# Nanobody variants against a bacterial GTP pyrophosphokinase

The target is a bacterial protein annotated as a GTP pyrophosphokinase, possibly a single domain of it. The site spans several loops and neighbouring helices, with an acidic patch beside a group of basic and aromatic side chains.

Target sequence: MSDLQRAIEIAVTAHRGQTRRDGTPYVLHPLRLMFSVESDNERIVAVLHDVVEDTSVSMDQLKSEGFTDEILAALALLTHDDGSSYEDYIDRIRPNPIARAVKLADLRDNSNLLEMPVLSEHDLTRAAKYHRAFMRLSEAT

Starting nanobody: QLQLVESGGGLVQAGGSMRLSCAASRNIAQDRVGWHRQAPGKQRELVAKIFWQSTTYADSVKGRFTISRDNTKNTVYLQMNSLKVEDTAVYYCAAFDKLYPETYWGQGTQVTVSS

Backbone model:
Amino acid sequence: MSDLQRAIEIAVTAHRGQTRRDGTPYVLHPLRLMFSVESDNERIVAVLHDVVEDTSVSMDQLKSEGFTDEILAALALLTHDDGSSYEDYIDRIRPNPIARAVKLADLRDNSNLLEMPVLSEHDLTRAAKYHRAFMRLSEAT
Amino acid sequence: QLQLVESGGGLVQAGGSMRLSCAASRNIAQDRVGWHRQAPGKQRELVAKIFWQSTTYADSVKGRFTISRDNTKNTVYLQMNSLKVEDTAVYYCAAFDKLYPETYWGQGTQVTVSS
């Protein structure tokens, strides 16, 4: 049965041993995204959004778990491992409403400068890149 | 900024082995690093990637290629065994900085497998 609980189980297992730079478990990031989006499909995609990109779990494995084609399509768009530019990657996401909602949440989570104890020049450059991506995803058609 | 320098390419006979190295200008332990290749007349394709302890391989190289990382040297390796003529390509190291979401590329190294 491929539901939100199963998606959480997969994400927790797949991200085991991964940390952010501050030493906290990486899996807390997709969990925060899951809580910040509205629909069940969005929550499933949010919690799984980095699994194919950042773990050994494949799209075929997720398909064999019984996730819908709608979920799998959004996850494929959110996976950035083909070497394309970040701008091209963001442009591919824009027309998919689930992938767009999850990427906007992802950008908000990654752009929280107020939780950083020190802001480096690299942090400010990163924030500008995230802001451009956020505005591009938020543009009316 | 991140600079990547590939080395270890060259000419090898089919069935042979070769190890490629990708030296990074900074610590890359928290980056996703991958090897891509582009054969003549083909699109560039992902060959292998590593992030933390997770590795992924293209089906065409599974069981023959191994990606690994030495964080003390800021270096990622691609061990290529049982090489085939179809493995002939320019091999590129690529790193994705999750903190600055952009892909950084090396200049590439030629691998030529002769029959």

All structures here are computed, and every verdict on binding rests on a prediction rather than a measurement. Numbering is sequential along each chain and follows no antibody scheme. Target residues are called so throughout; the rest belong to the nanobody.

In the starting model, R32, K49 and K98 face the acidic patch around target E53, D54 and D81. CDR2 lies against target Q18, T19 and T55, while CDR3 reaches target R21 and the helix bearing target R126, K129 and Y130. Each mutant is compared with the working design, the best sequence up to that point.

1. S54I, in CDR2, is predicted to weaken binding. The serine rests against target T55, and with isoleucine the nanobody cannot be placed reliably. A branched, nonpolar side chain may fit poorly beside this polar loop, though there is no trustworthy structure to confirm it. Serine stays.

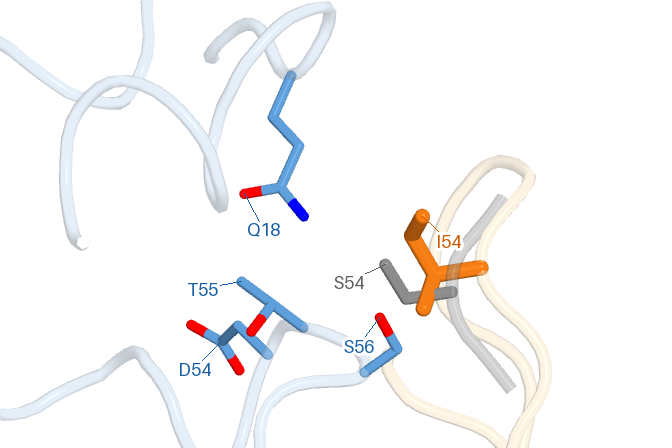
S54I beside target Q18, D54, T55 and S56, with the old side chain in gray, the new one in orange and target residues in blue. In every panel, a dashed line is a polar contact in that particular model; the discussion ignores those that don't recur across predictions.

2. Y100D, in CDR3, leaves the modelled interface about as good as before. The tyrosine lies along target T125, R126 and K129, whereas aspartate only grazes target R126 and Y130. A negative charge near this basic helix may make up for the lost packing. The working design keeps tyrosine.

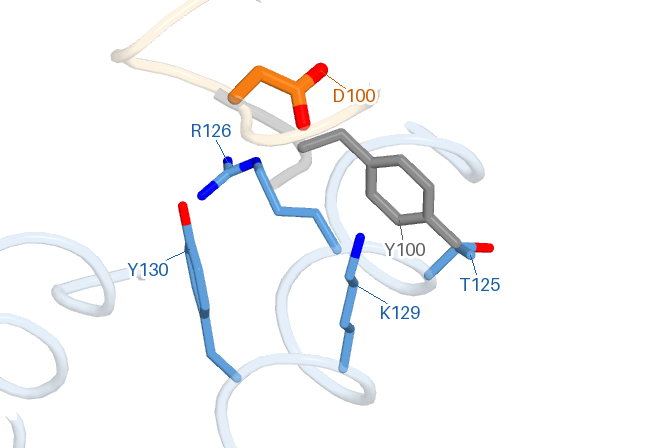
Y100D with target T125, R126, K129 and Y130.

3. F96T and E102Y, made together in CDR3, are predicted to destabilize the complex. They remove a ring that sits against target H80 and a carboxylate paired with target K129. The mutant's placement is uncertain, so its contacts cannot be read, and either loss could be responsible. Neither substitution is kept.

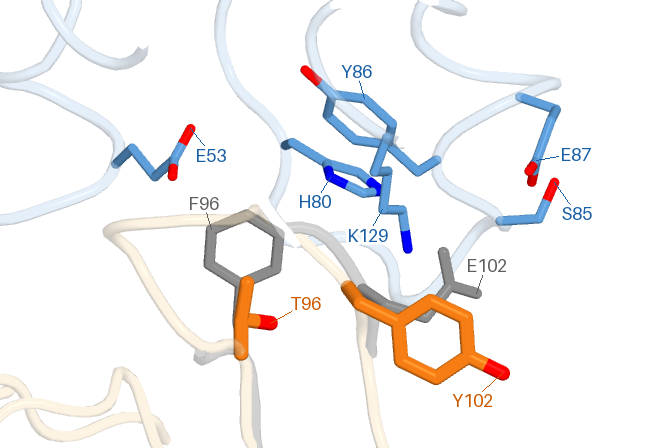
F96T and E102Y laid onto the earlier design's pose, near target H80, Y86 and K129.

4. With R26Y in CDR1, the modelled interface deteriorates. The arginine sits close to target R21, so removing its charge might be expected to relieve repulsion. Yet the tyrosine mutant has no dependable binding orientation. The contacts do not explain this result, and R26 remains.

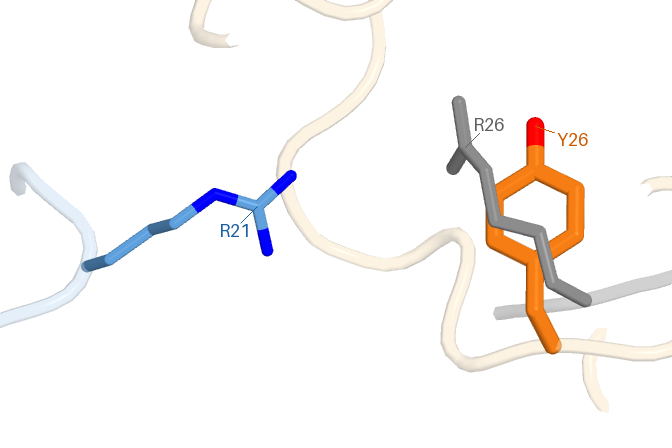
R26Y next to target R21.

5. P101D, in CDR3, is predicted to strengthen binding. Like proline, aspartate lies against target Y86 and Y130 and makes a backbone hydrogen bond to target K129. Its neighbours rearrange: Y100 gains packing and a hydrogen bond with target D123, and E102 bonds to target H122, while K98 loses its salt bridges to target D50 and E53 and its backbone bond to target Y130. Releasing proline's constraint may let the loop settle better on the helix, where an acid also suits the basic surroundings. D101 enters the working design.

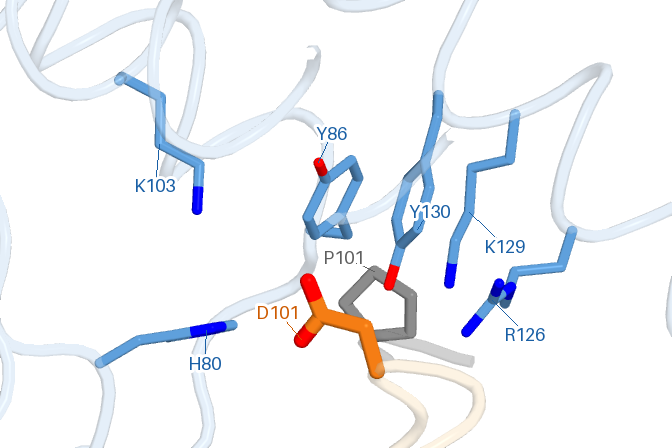
P101D among target H80, Y86, K129 and Y130.

6. The modelled interface improves with L99D, also in CDR3. Leucine leans on target R21 and hydrogen-bonds through its backbone to target R126. Aspartate preserves both interactions and adds a salt bridge to target R21. That charge pairing is the likely source of the gain, since leucine offers nothing to the arginine's charged end. D99 is carried forward.

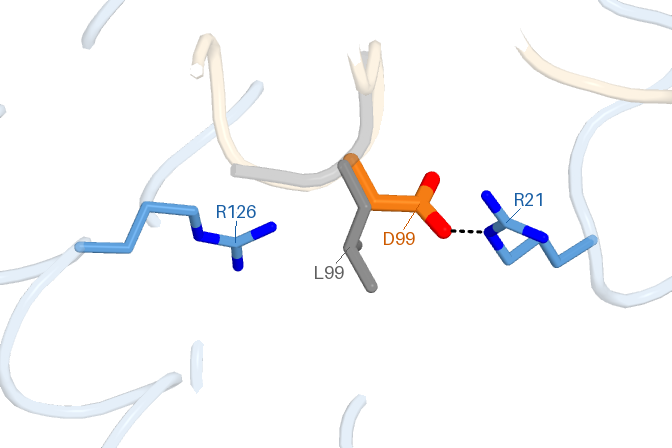
L99D with target R21 and R126.

7. T56N, in CDR2, makes little difference to predicted binding. Threonine hydrogen-bonds to the backbone of target T55, while asparagine merely brushes target T55 and S56. The bond therefore seems to contribute little. The substitution is not adopted.

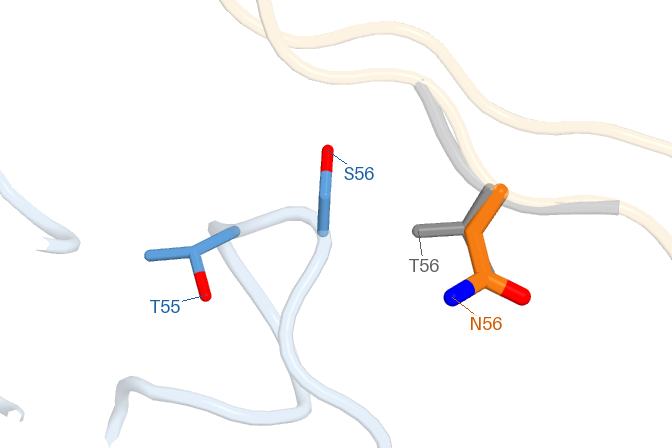
T56N beside target T55 and S56.

8. E102T, in CDR3, is predicted to destabilize the complex severely. Glutamate lies against target H122 and hydrogen-bonds to it, but the shorter threonine makes no lasting contact. Y100 also loses its hold on target D123, and D99 its backbone bond to target R126. A new salt bridge from D101 to target K129 does not compensate. Glutamate's reach appears to help seat this whole stretch of loop, and E102 stays.

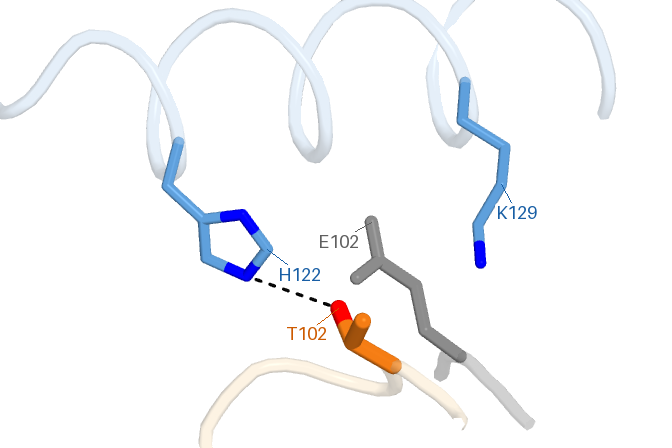
E102T with target H122 and K129.

9. R32H, in CDR1, is predicted to weaken binding. Arginine forms salt bridges with target E53 and D54 and reaches the backbone of target H80. Histidine, shorter and mostly neutral, manages only hydrogen bonds to target D54 and the backbone of target E53. K49 meanwhile loses its links to target V52, E53 and D81. The acidic patch seems to call for a long, positive side chain, so arginine is retained.

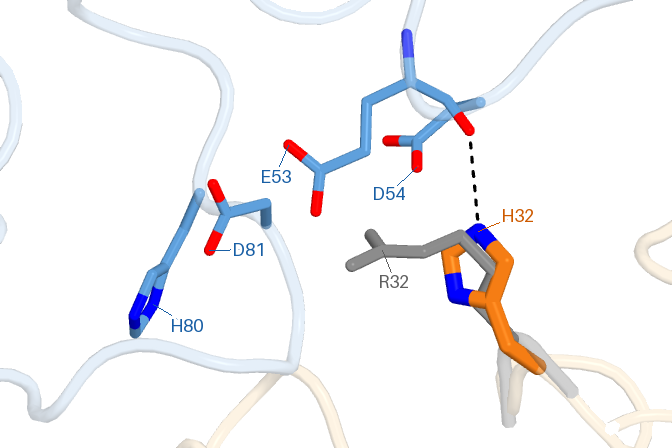
R32H facing target E53, D54, H80 and D81.

10. With Y100E in CDR3, the predicted stability of the complex is essentially unchanged. Tyrosine now lies across target H122, D123 and R126, with a hydrogen bond to the aspartate. Glutamate forms a salt bridge with target R126 but brings like charge near target D123. Elsewhere, D99 bonds to the backbone of target R21 and D101 pairs with target K129, while D101 leaves target Y86 and E102 loses its bond to target H122. Gains and losses apparently cancel, and tyrosine remains.

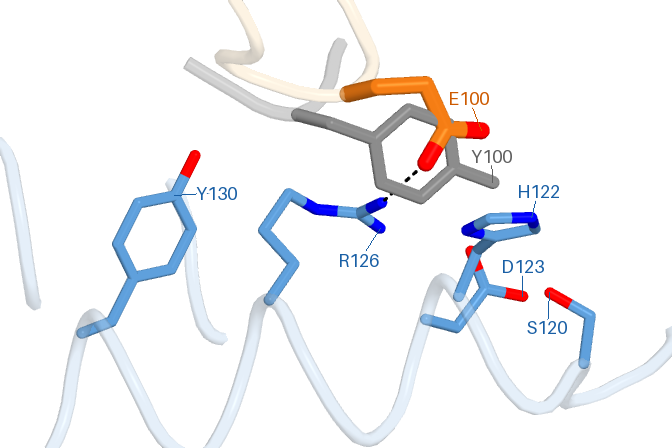
Y100E near target H122, D123 and R126.

11. W52Q, in CDR2, is predicted to stabilize the complex. Tryptophan covers target Q18 and T19. Glutamine still rests on target Q18 and adds a hydrogen bond to the backbone of target T19, although E102 loses its packing against target H122. This target loop may be better served by a flexible hydrogen-bonding partner than by a large ring. Q52 joins the working design.

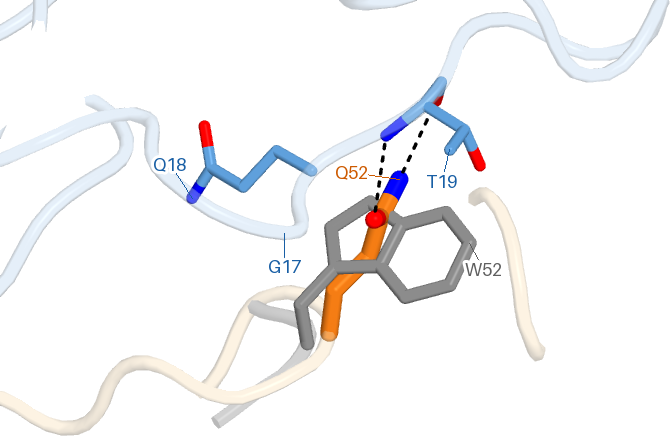
W52Q against target G17, Q18 and T19.

12. When Q53H and S54Y are combined in CDR2, the modelled interface deteriorates. Glutamine only skims target G17 and Q18, whereas histidine bonds to the backbone of target R16. Tyrosine exchanges serine's hydrogen bond to target Q18 for one to the backbone of target A14, and spreads over target A14, Q18, T55 and S56. D31 and D97 gain salt bridges to target R21, but R26 comes near that same positive charge and H36 parts from target D82. The added contacts do not explain the decline. Bulk at position 54 would fit with S54I, though this pair cannot isolate it. Both substitutions are dropped.

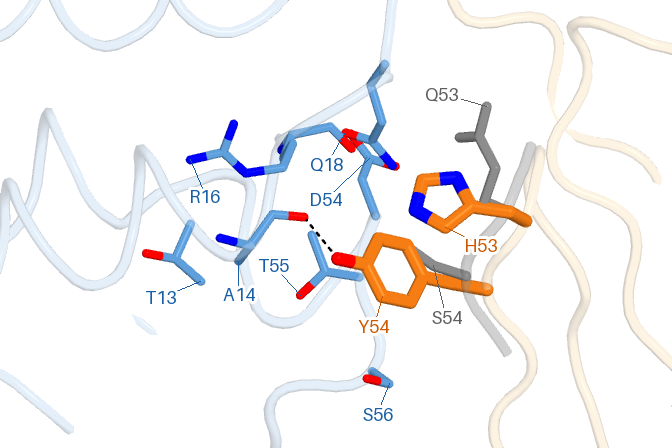
Q53H and S54Y with target A14, R16, Q18, T55 and S56.

13. F51Y and T56A, together in CDR2, are predicted to strengthen binding. Tyrosine sits against target Q18 and D54 just as phenylalanine does, and alanine gives up threonine's bond to the backbone of target T55. The new contacts arise elsewhere: framework L46 meets target D81, and D97 pairs with target R21. A small shift in seating may be responsible, but neither substitution can be credited alone. Both are carried forward.

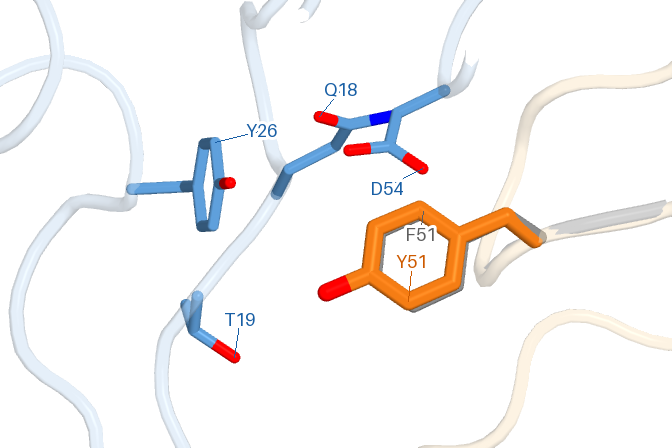
F51Y among target Q18, T19, Y26 and D54.

14. With Y100I and D101G in CDR3, the modelled interface deteriorates sharply. Of tyrosine's contacts, isoleucine keeps only the packing against target H122. Glycine retains the backbone bond to target K129 but has no side chain to meet target Y86 and Y130. Farther off, R32 loses its bond to target H80, and L46 and K49 their contacts with target D81. E102 pairs with target K129, and T103 and W105 touch target D82, without making up the difference. Lost side-chain contacts and a looser loop may both contribute. Neither change is kept.

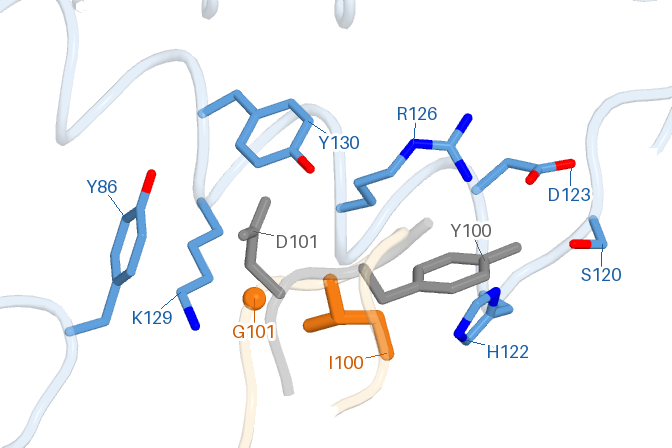
Y100I and D101G with target Y86, H122, D123, R126, K129 and Y130.

15. K98L, in CDR3, is predicted to weaken binding greatly. In the working design, lysine forms salt bridges with target E53 and D54 and hydrogen-bonds to target Y26. Leucine can do neither and scarcely reaches target Y130. The contacts of R32 with target H80, L46 with target D81 and D97 with target R21 also disappear. Lysine probably anchors CDR3 in the acidic patch, and it stays.

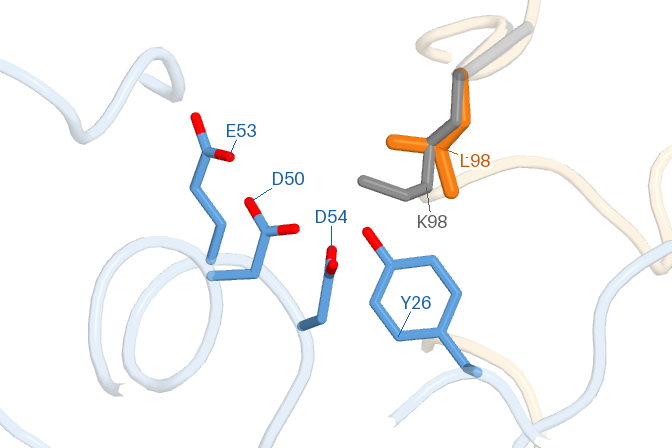
K98L facing target Y26, D50, E53 and D54.

16. Y100A, in CDR3, is predicted to destabilize the complex. Alanine keeps the backbone bond to target K129 but loses tyrosine's contacts with target H122, D123 and R126, and E102 no longer bonds to target H122. Since aspartate and glutamate are tolerated in earlier backgrounds, the ring itself seems dispensable. The position may need either packing or a negative charge near target R126, and alanine supplies neither. Tyrosine is retained.

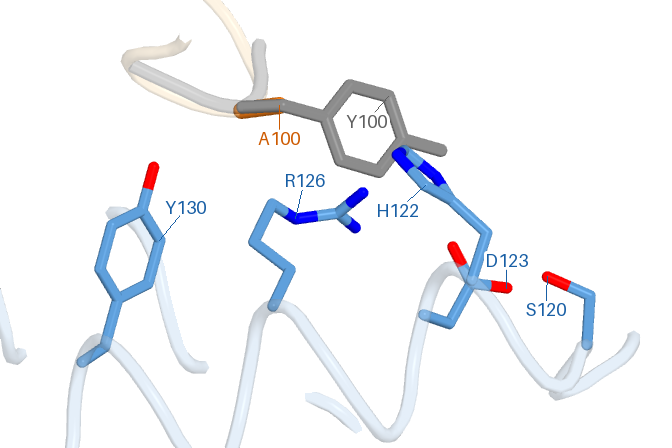
Y100A near target H122, D123, R126 and Y130.

The best design of the series is mutant 13, which carries F51Y, W52Q, T56A, L99D and D101 in place of proline. Its interface is modelled with confidence, and it is predicted to bind far better than the starting nanobody.

Final sequence: QLQLVESGGGLVQAGGSMRLSCAASRNIAQDRVGWHRQAPGKQRELVAKIYQQSTAYADSVKGRFTISRDNTKNTVYLQMNSLKVEDTAVYYCAAFDKDYDETYWGQGTQVTVSS

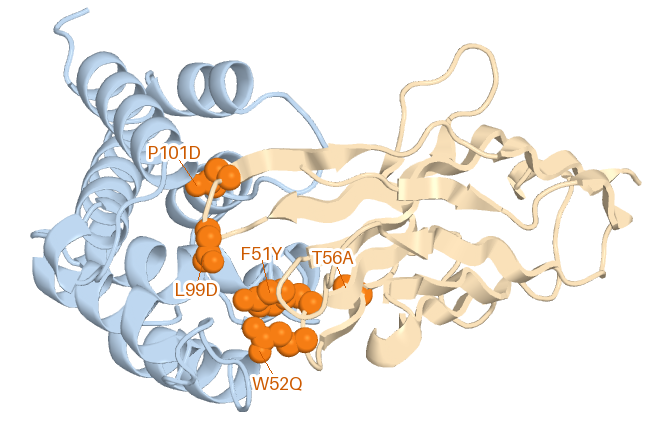
The whole final complex, with the target in pale blue, the nanobody in pale orange and the side chains that differ from the start as orange spheres.

The predictions favor a binder that matches the two charged regions of this site. Long, positive side chains at 32 and 98 engage target E53 and D54, with K49 reaching target D81. An aspartate at 99 pairs with target R21, joined in the final model by D31 and D97. Along the target helix, the models prefer aspartate to proline at 101, glutamate at 102 to reach target H122, and tyrosine or an acid at 100.

In CDR2, they favor a hydrogen-bonding glutamine at 52, a small serine at 54, and Y51 and A56 as a pair. R26 is preferred to tyrosine for reasons the contacts leave unclear. The changes to avoid, on these predictions, are removing the positive charge at 32 or 98, adding bulk at 54, and replacing the polar side chains at 100 to 102 with small or nonpolar ones.